Reshaping a minibinder against a DUF4375 domain-containing protein

The target is a DUF4375 domain-containing protein from Bacteroidota, and the sequence used here may be a single domain of it.

Target sequence: MKKPAIDSLLNSNDTDSAANELYHYILDLCSHGDQLSRLTEPQRNFFYIQELQRGAYDRDFRHYFNNPSGRFAHEALAALDMIGAEMTAGIVSFAMSCFPNERVPKDDEERRRQLEDMNKADNDVLRRMTQTLYERPEDLNELCMEYVRENTGDF

Starting binder sequence: MTKYERFLNKAEKLFDKMGEKVDKELVKELEEEIEETNEYLKKKGVDKENKIEIIVDKLLKVLVFLAKEINK

A model of the two together, with the target as the first chain:
Amino acid sequence: MKKPAIDSLLNSNDTDSAANELYHYILDLCSHGDQLSRLTEPQRNFFYIQELQRGAYDRDFRHYFNNPSGRFAHEALAALDMIGAEMTAGIVSFAMSCFPNERVPKDDEERRRQLEDMNKADNDVLRRMTQTLYERPEDLNELCMEYVRENTGDF
Amino acid sequence: MTKYERFLNKAEKLFDKMGEKVDKELVKELEEEIEETNEYLKKKGVDKENKIEIIVDKLLKVLVFLAKEINK
Repeated sequence: MKKPAIDSLLNSNDTDSAANELYHYILDLCSHGDQLSRLTEPQRNFFYIQELQRGAYDRDFRHYFNNPSGRFAHEALAALDMIGAEMTAGIVSFAMSCFPNERVPKDDEERRRQLEDMNKADNDVLRRMTQTLYERPEDLNELCMEYVRENTGDF
Repeated sequence: MTKYERFLNKAEKLFDKMGEKVDKELVKELEEEIEETNEYLKKKGVDKENKIEIIVDKLLKVLVFLAKEINK
């Protein structure tokens, strides 16, 4: 995929479109998350947050954890804290607390098994955290593009 | 400590952290709102687990409100 002109993305009035275009370039560059070493650290942080948004916000937390995106939950939490999305980070942390020892497995099969073993109270927490995320406490694309602006040389 | 009690503790810590970033009068108003809800539930005899869930719901709404105030 052709690398977008960062200055054009940063000057765009459509922040959602700019973030989406940058995400798809980064997604291709890292082979859909399988080659994270091809990314700079700021690109990885951007990627983790974009994956969370597409999994949890566009669908729900159960979808996020049930798919390969869920292997990055701990990294997404750290990235959200770094860009100042404190409430969204809290929401993700609360959802992650449904897993034993509050650790989300990187192995897809183990993560799916633990997700399936969750009781009613855990599933209620996941649903409640999804509903809270839908309230959009922070604008993640605005925060992500501000992070890109602060780290332009690494994108 | 039960799962809901642990969740309440996490939410209260987040409230304290985010409250540092807004006006103290607003924090006091929000604290009073939560306490009024808690006292009401006590008077109605709501069982402990249901009370905790209702307080968590209230606190989550307050946290969303705070997040939007901080990011204005």

The site is a mostly helical surface where the target's nonpolar M87, F94, M129 and P137 lie among charged residues such as E86, E102, D122 and R128. The 72-residue binder meets it with its first and third helices. Every swap is in the binder, and residues numbered above 72 belong to the target. All structures and binding outcomes here are computed estimates, not measurements. Each variant is compared with the template, the best design up to that point.

The first variant swaps K to T at position 3, F to M at position 7 and A to L at position 67. Predicted binding is much weaker. On helix 1, threonine cannot keep K3's salt bridge to the target's D122, although M7 still rests on F94. On helix 3, L67 touches more of the target than alanine does, but the binder shifts and L60 loses M129. The lost charge pair and the added bulk are both possible causes.

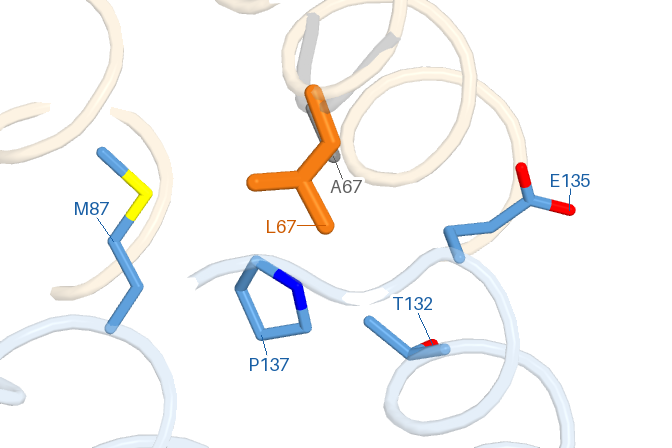
A to L at position 67 near target M87, T132, E135 and P137, with the old binder laid onto the new pose, the old side chain gray, the new one orange and target residues blue. These views use one predicted model apiece and draw its polar contacts as dashes; a bond that most other predictions lack is treated as absent in the text.

Next come L to F at position 14, E to P at position 53, L to K at position 60 and L to I at position 63. Predicted affinity falls steeply. F14 and I63 both find nonpolar partners in a shifted pose. However, L60 lies against the target's F94 and M129, and the charged lysine turns to Q131 and T132 instead, probably giving up useful hydrophobic contact.

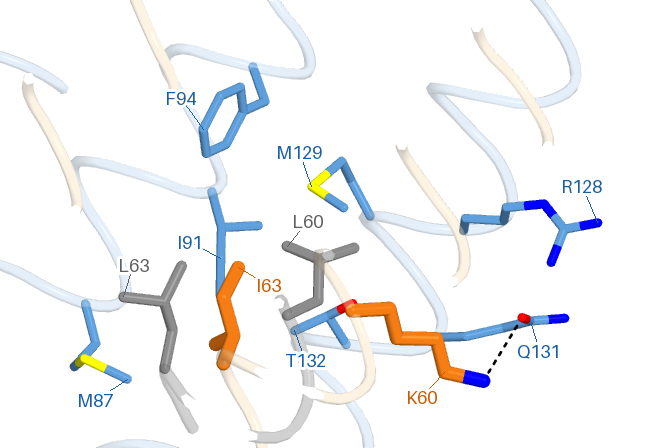
L to K at position 60 and L to I at position 63, with target M87, I91, F94, M129, Q131 and T132.

Swapping K to M at position 3 and K to E at position 17 makes the modelled interaction far weaker. No reliable bound arrangement emerges. Methionine cannot form a salt bridge with D122, and E17 would bring a negative charge near the target's E86. Either change could hurt on this acidic stretch.

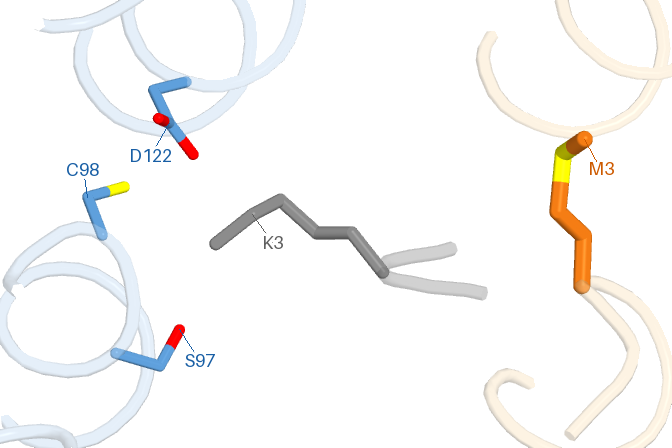
K to M at position 3 near target S97, C98 and D122, with the variant laid onto the template's pose.

With K to G at position 10, E to N at position 53 and V to Y at position 64, the design is predicted to bind far worse. Its placement becomes uncertain. K10 does two jobs, laying its carbon chain on F94 and pairing its charge with E102, and glycine can do neither. Tyrosine may also be too large where V64 meets E135 and P137.

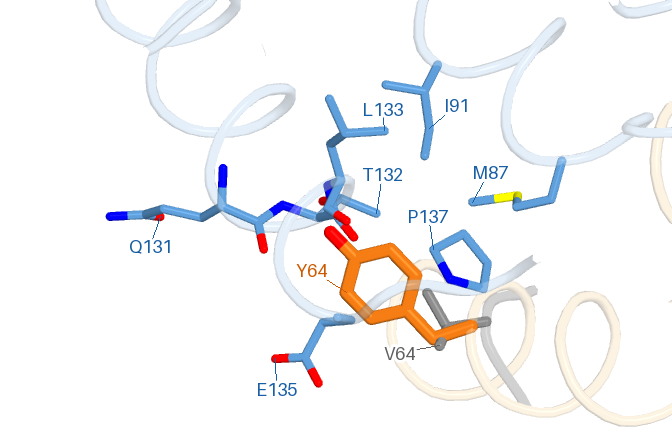
V to Y at position 64 near target T132, E135 and P137, with the variant laid onto the template's pose.

Another variant combines Y to E at position 4, K to Y at position 17, K to A at position 21 and E to I at position 53. Together they are predicted to diminish binding greatly. There is no dependable pose to inspect, but alanine removes K21's salt bridge to E86, and E4 puts an acid near the target's D124. The other two positions only graze the target in the template.

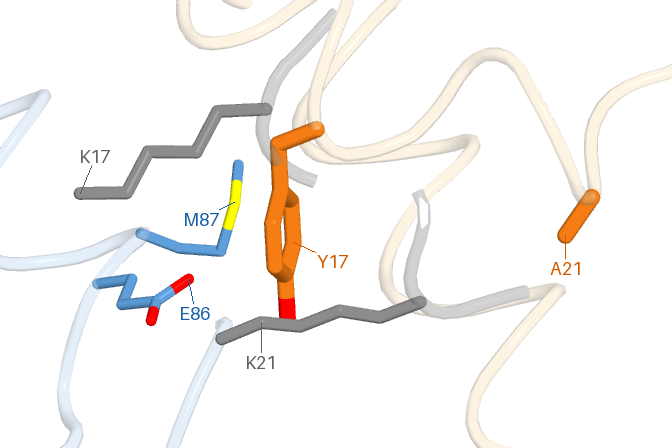
K to Y at position 17 and K to A at position 21, beside target E86 and M87.

Two swaps in helix 3 follow, L to I at position 63 and A to W at position 67. The modelled interaction gets much weaker. I63 loses leucine's contact with M87, while W67 touches the same M87 and P137 as alanine. Neighboring K68 lets go of P137 and the E135 backbone, suggesting that the large ring disturbs this end of the interface.

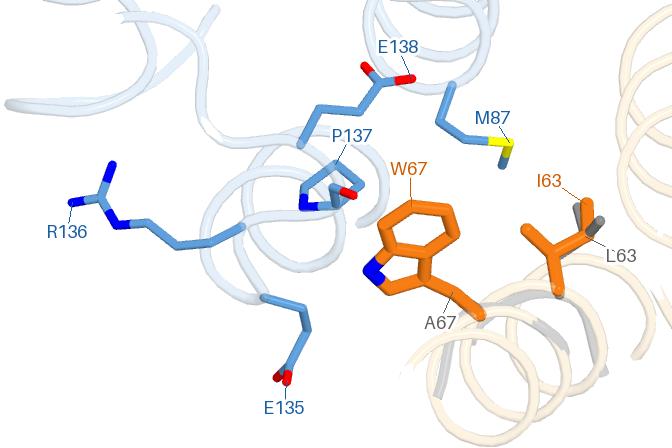
A to W at position 67 and L to I at position 63 near target M87, E135 and P137, with the old binder laid onto the new pose.

After swapping L to I at position 14, D to N at position 57 and L to P at position 60, predicted affinity falls sharply. The complex cannot be modelled with confidence. Neutral asparagine cannot keep D57's salt bridge to R128, and proline probably distorts helix 3 just where it crosses F94 and M129.

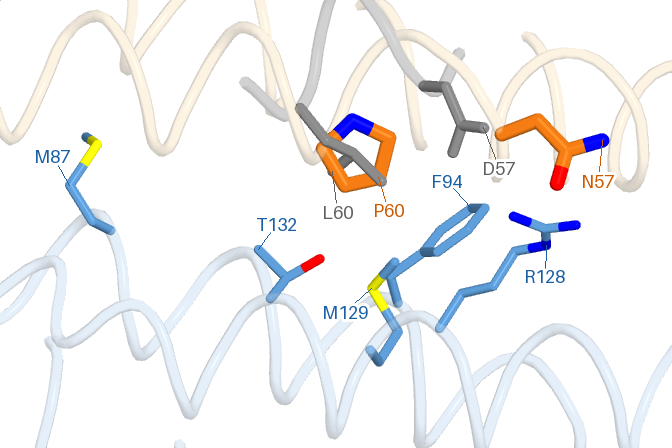
L to P at position 60 and D to N at position 57, with target F94, R128 and M129.

The next variant has L to G at position 14, M to I at position 18, E to K at position 53 and V to I at position 64. Predicted binding is far weaker. The binder finds no convincing placement. Glycine tends to destabilize a helix, and the isoleucines alter the shapes presented to M87 by position 18 and to E135 and P137 by position 64. These effects cannot be separated.

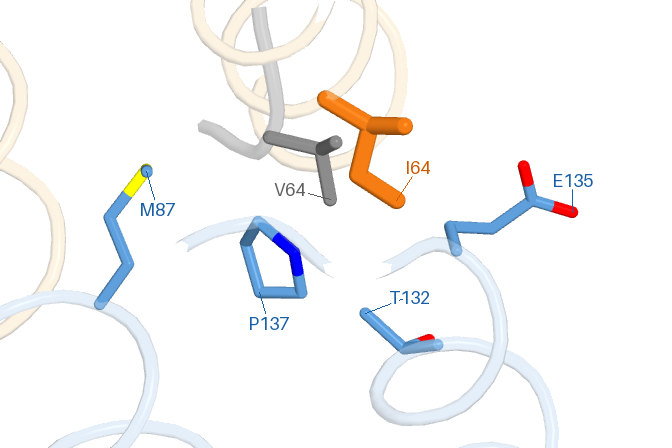
V to I at position 64, with target M87, T132, E135 and P137.

Swapping R to K at position 6 and L to A at position 63 is predicted to boost binding. R6 only brushes E102, whereas K6 forms a salt bridge with it and a hydrogen bond to the S97 backbone. A63 still touches M87, and L14 now rests on that residue too. Better charge pairing and a closer fit may both contribute. This variant becomes the template.

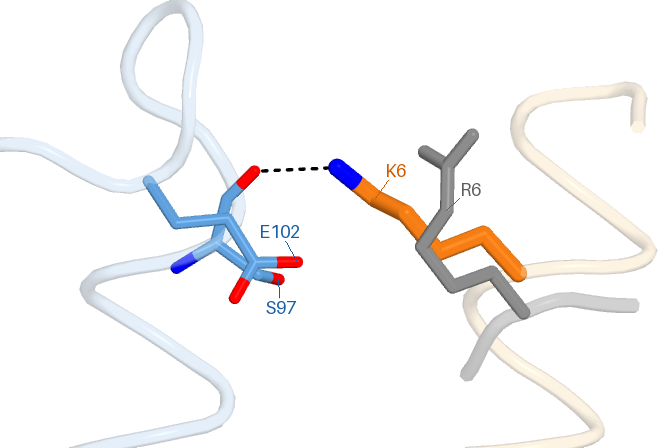
R to K at position 6, with target S97 and E102.

Now the swaps are K to M at position 6, K to H at position 10 and D to Y at position 57. The modelled interaction gets far weaker, and no trustworthy pose remains. Both lysines pair with the target's E102 and D57 pairs with R128, so the variant probably gives up too much charge complementarity at once.

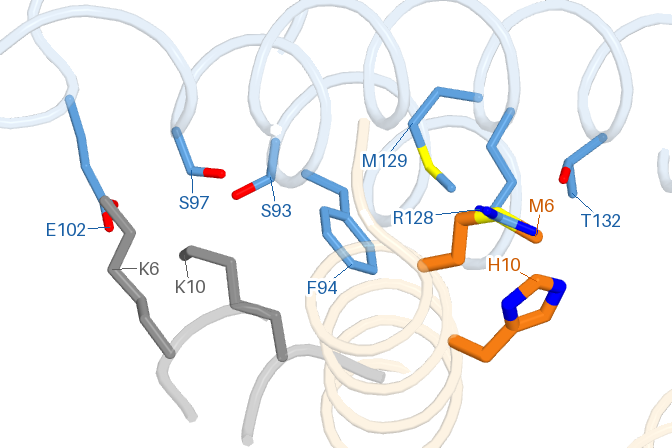
K to H at position 10 and K to M at position 6 near target F94, S97 and E102, with the variant laid onto the template's pose.

With E to R at position 53 and K to H at position 68, predicted binding is about the same. R53 removes a like-charge encounter with the target's D124 but makes no lasting contact. H68 keeps lysine's contacts with P137 and the E135 backbone and adds a hydrogen bond to the R136 backbone. These apparent gains bring no clear benefit, and the template stays.

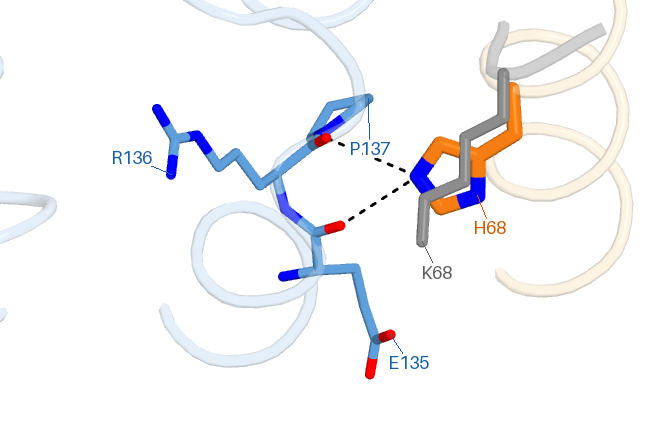
K to H at position 68, with target E135, R136 and P137.

The following variant swaps F to L at position 7, L to M at position 14, M to I at position 18 and E to F at position 53. It is predicted to bind much worse. L7 keeps F94 but loses A121 and V125, and K6 loses its bonds to S97 and E102. M14 gains F94, and F53 settles against D124, V125 and R128, yet this extra packing does not appear to compensate.

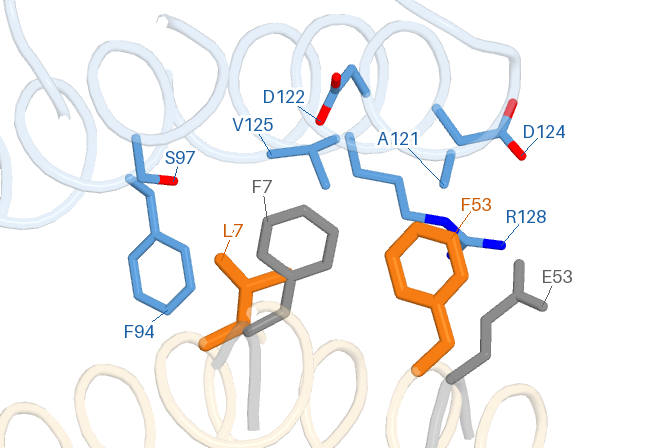
F to L at position 7 and E to F at position 53, with target F94, A121, D124, V125 and R128.

Next are F to Q at position 7, K to I at position 17 and K to E at position 61. Predicted affinity rises. Q7 keeps the ring's contact with F94 and adds a hydrogen bond to S97. Where K17 only skims E86, I17 lies against both E86 and M87. E61, previously a lysine with no steady partner, forms a salt bridge with R128. The pose shifts, bringing K3 onto C98 and costing K6 its bonds. Each new side chain plausibly suits its neighbors, and all three enter the template.

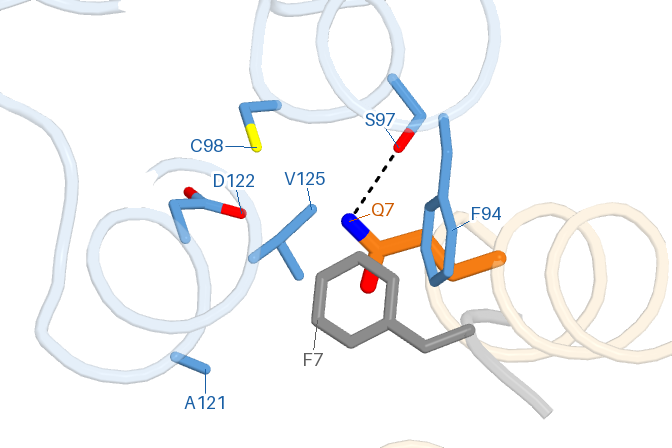
F to Q at position 7, with target F94, S97, A121 and V125.

Swapping A to R at position 63 and V to I at position 64 is predicted to diminish binding. Alanine hardly reaches the target in this pose, whereas R63 hydrogen-bonds to Q131, T132 and the R128 backbone, and I64 adds contact with E135. But R63 also sits near the positive charge of R128, and K3 loses C98. Repulsion or crowding may outweigh the new bonds.

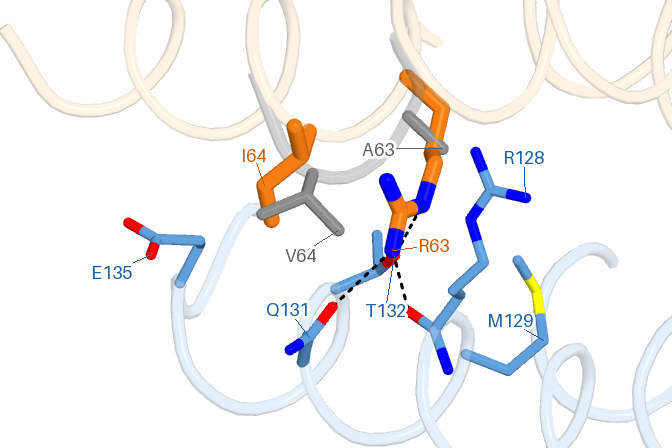
A to R at position 63 and V to I at position 64, with target R128, Q131, T132 and E135.

Then come Q to F at position 7, A to I at position 11 and N to M at position 71. Predicted binding is much weaker. The pose is unresolved. Phenylalanine cannot make Q7's hydrogen bond to S97, isoleucine may crowd F94 where A11 fits, and methionine lacks the amide with which N71 can bond to the E135 backbone.

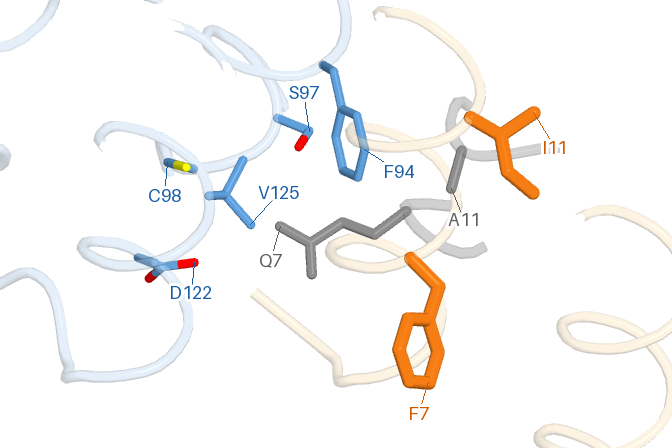
Q to F at position 7 and A to I at position 11 near target F94 and S97, with the variant laid onto the template's pose.

With K to Y at position 6, L to V at position 60 and I to L at position 70, predicted affinity falls a long way. Y6 gains a hydrogen bond to E102, but Q7 and K10 lose their contacts with S97. V60 trades V125 for M129, and L70 keeps M87 while losing P137. The fit seems to loosen on both helices.

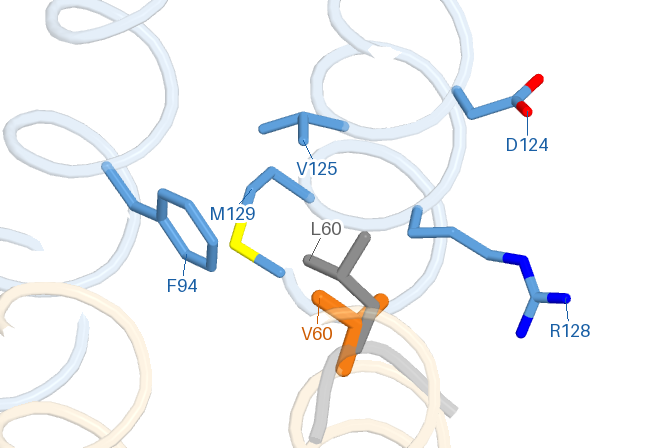
L to V at position 60, with target F94, V125, R128 and M129.

A further variant combines M to G at position 18, E to A at position 53, E to Q at position 61 and I to L at position 70. The modelled interaction gets weaker. M18 spans M87, T132 and P137, while glycine scarcely reaches M87. Q61 gives up the salt bridge to R128. These losses are the likelier causes, since L70 keeps isoleucine's partners and E53 has little contact to lose.

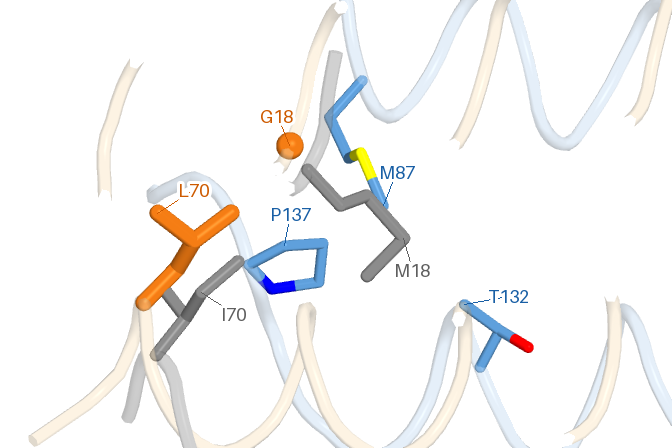
I to L at position 70 and M to G at position 18, with target M87, T132 and P137.

Next, the swaps are K to Y at position 6, L to T at position 60, V to W at position 64 and A to L at position 67. The design is predicted to bind far worse. W64 hydrogen-bonds to E135 and L67 keeps alanine's partners, while the more polar T60 stays on F94 but loses V125. As in the previous Y6 variant, Q7 and K10 come away from S97. Added bulk may keep the helices from seating well.

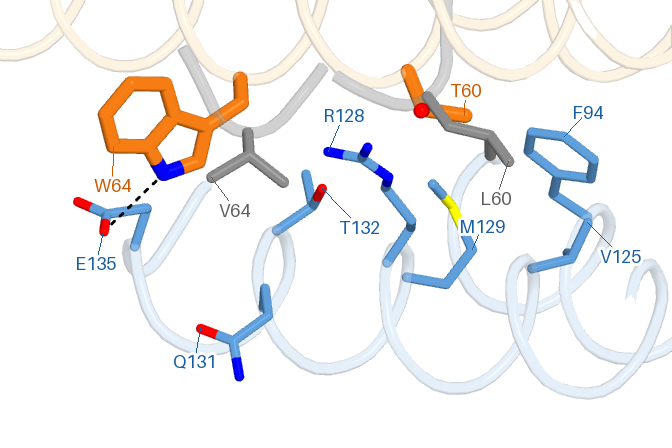
L to T at position 60 and V to W at position 64, with target F94, V125, R128, Q131 and E135.

Swapping M to L at position 18, D to Q at position 57, L to Y at position 59 and L to A at position 60 makes predicted binding stronger. D57 has no steady partner in the template, whereas Q57 lies against A121 and hydrogen-bonds to D124, an acid that aspartate would tend to repel. A60 keeps leucine's contacts with F94, V125 and R128, perhaps because helix 3 can sit closer. L18 retains only M87, and Y59 just brushes F94. No swap can be credited alone, and all four are kept.

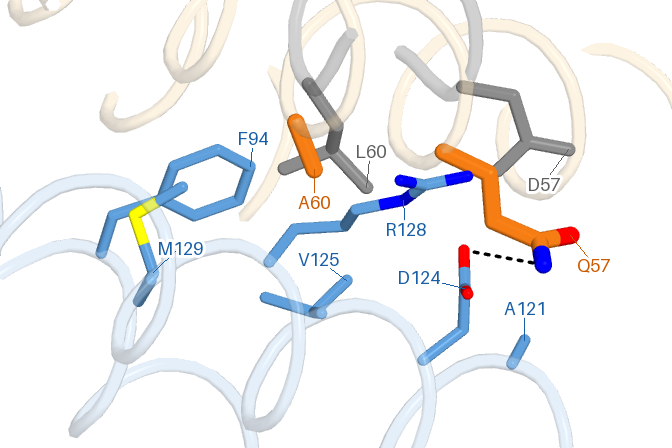
L to A at position 60 and D to Q at position 57, with target F94, A121, D124, V125 and R128.

This last variant is the best overall, with a confidently modelled interface and far stronger predicted binding than the start. It carries the new residues K6, Q7, I17, L18, Q57, Y59, A60, E61 and A63.

Final binder sequence: MTKYEKQLNKAEKLFDILGEKVDKELVKELEEEIEETNEYLKKKGVDKENKIEIIVQKYAEVAVFLAKEINK

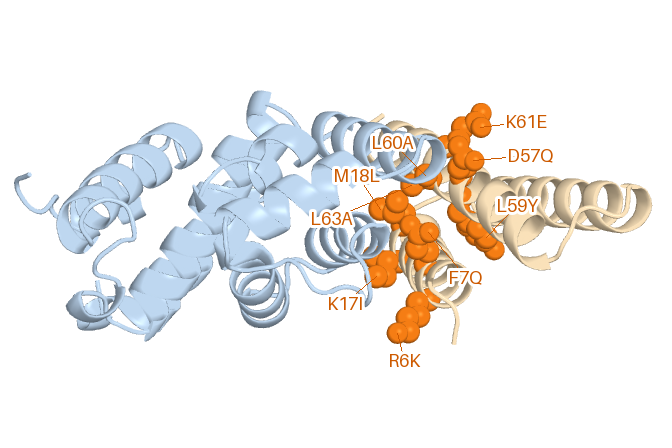
The whole final complex, with the target pale blue, the binder pale orange and the side chains that differ from the start as orange spheres.

Since every variant changes several residues, the lessons are inferences. On helix 1, the predictions favor lysines at positions 3 and 10 to pair with the target's D122 and E102, with K6 also beside E102 and a polar Q7 reaching S97 and D122. They favor nonpolar side chains along the rest of that face: a small A11 on F94, L14 on G90, I91 and M129, and I17 and L18 on M87.

On helix 3, they favor a neutral hydrogen bonder at position 57 for D124 and an acid at position 61 near R128. Compact residues suit the middle, with alanine at positions 60, 63 and 67 and valine at position 64, followed by I70 on M87 and P137 and N71 bonding to the E135 backbone. They disfavor removing the lysines at positions 3 and 10, placing glycine or proline in the contacting helices, and enlarging positions 63, 64 or 67, even when the larger side chain makes extra contacts.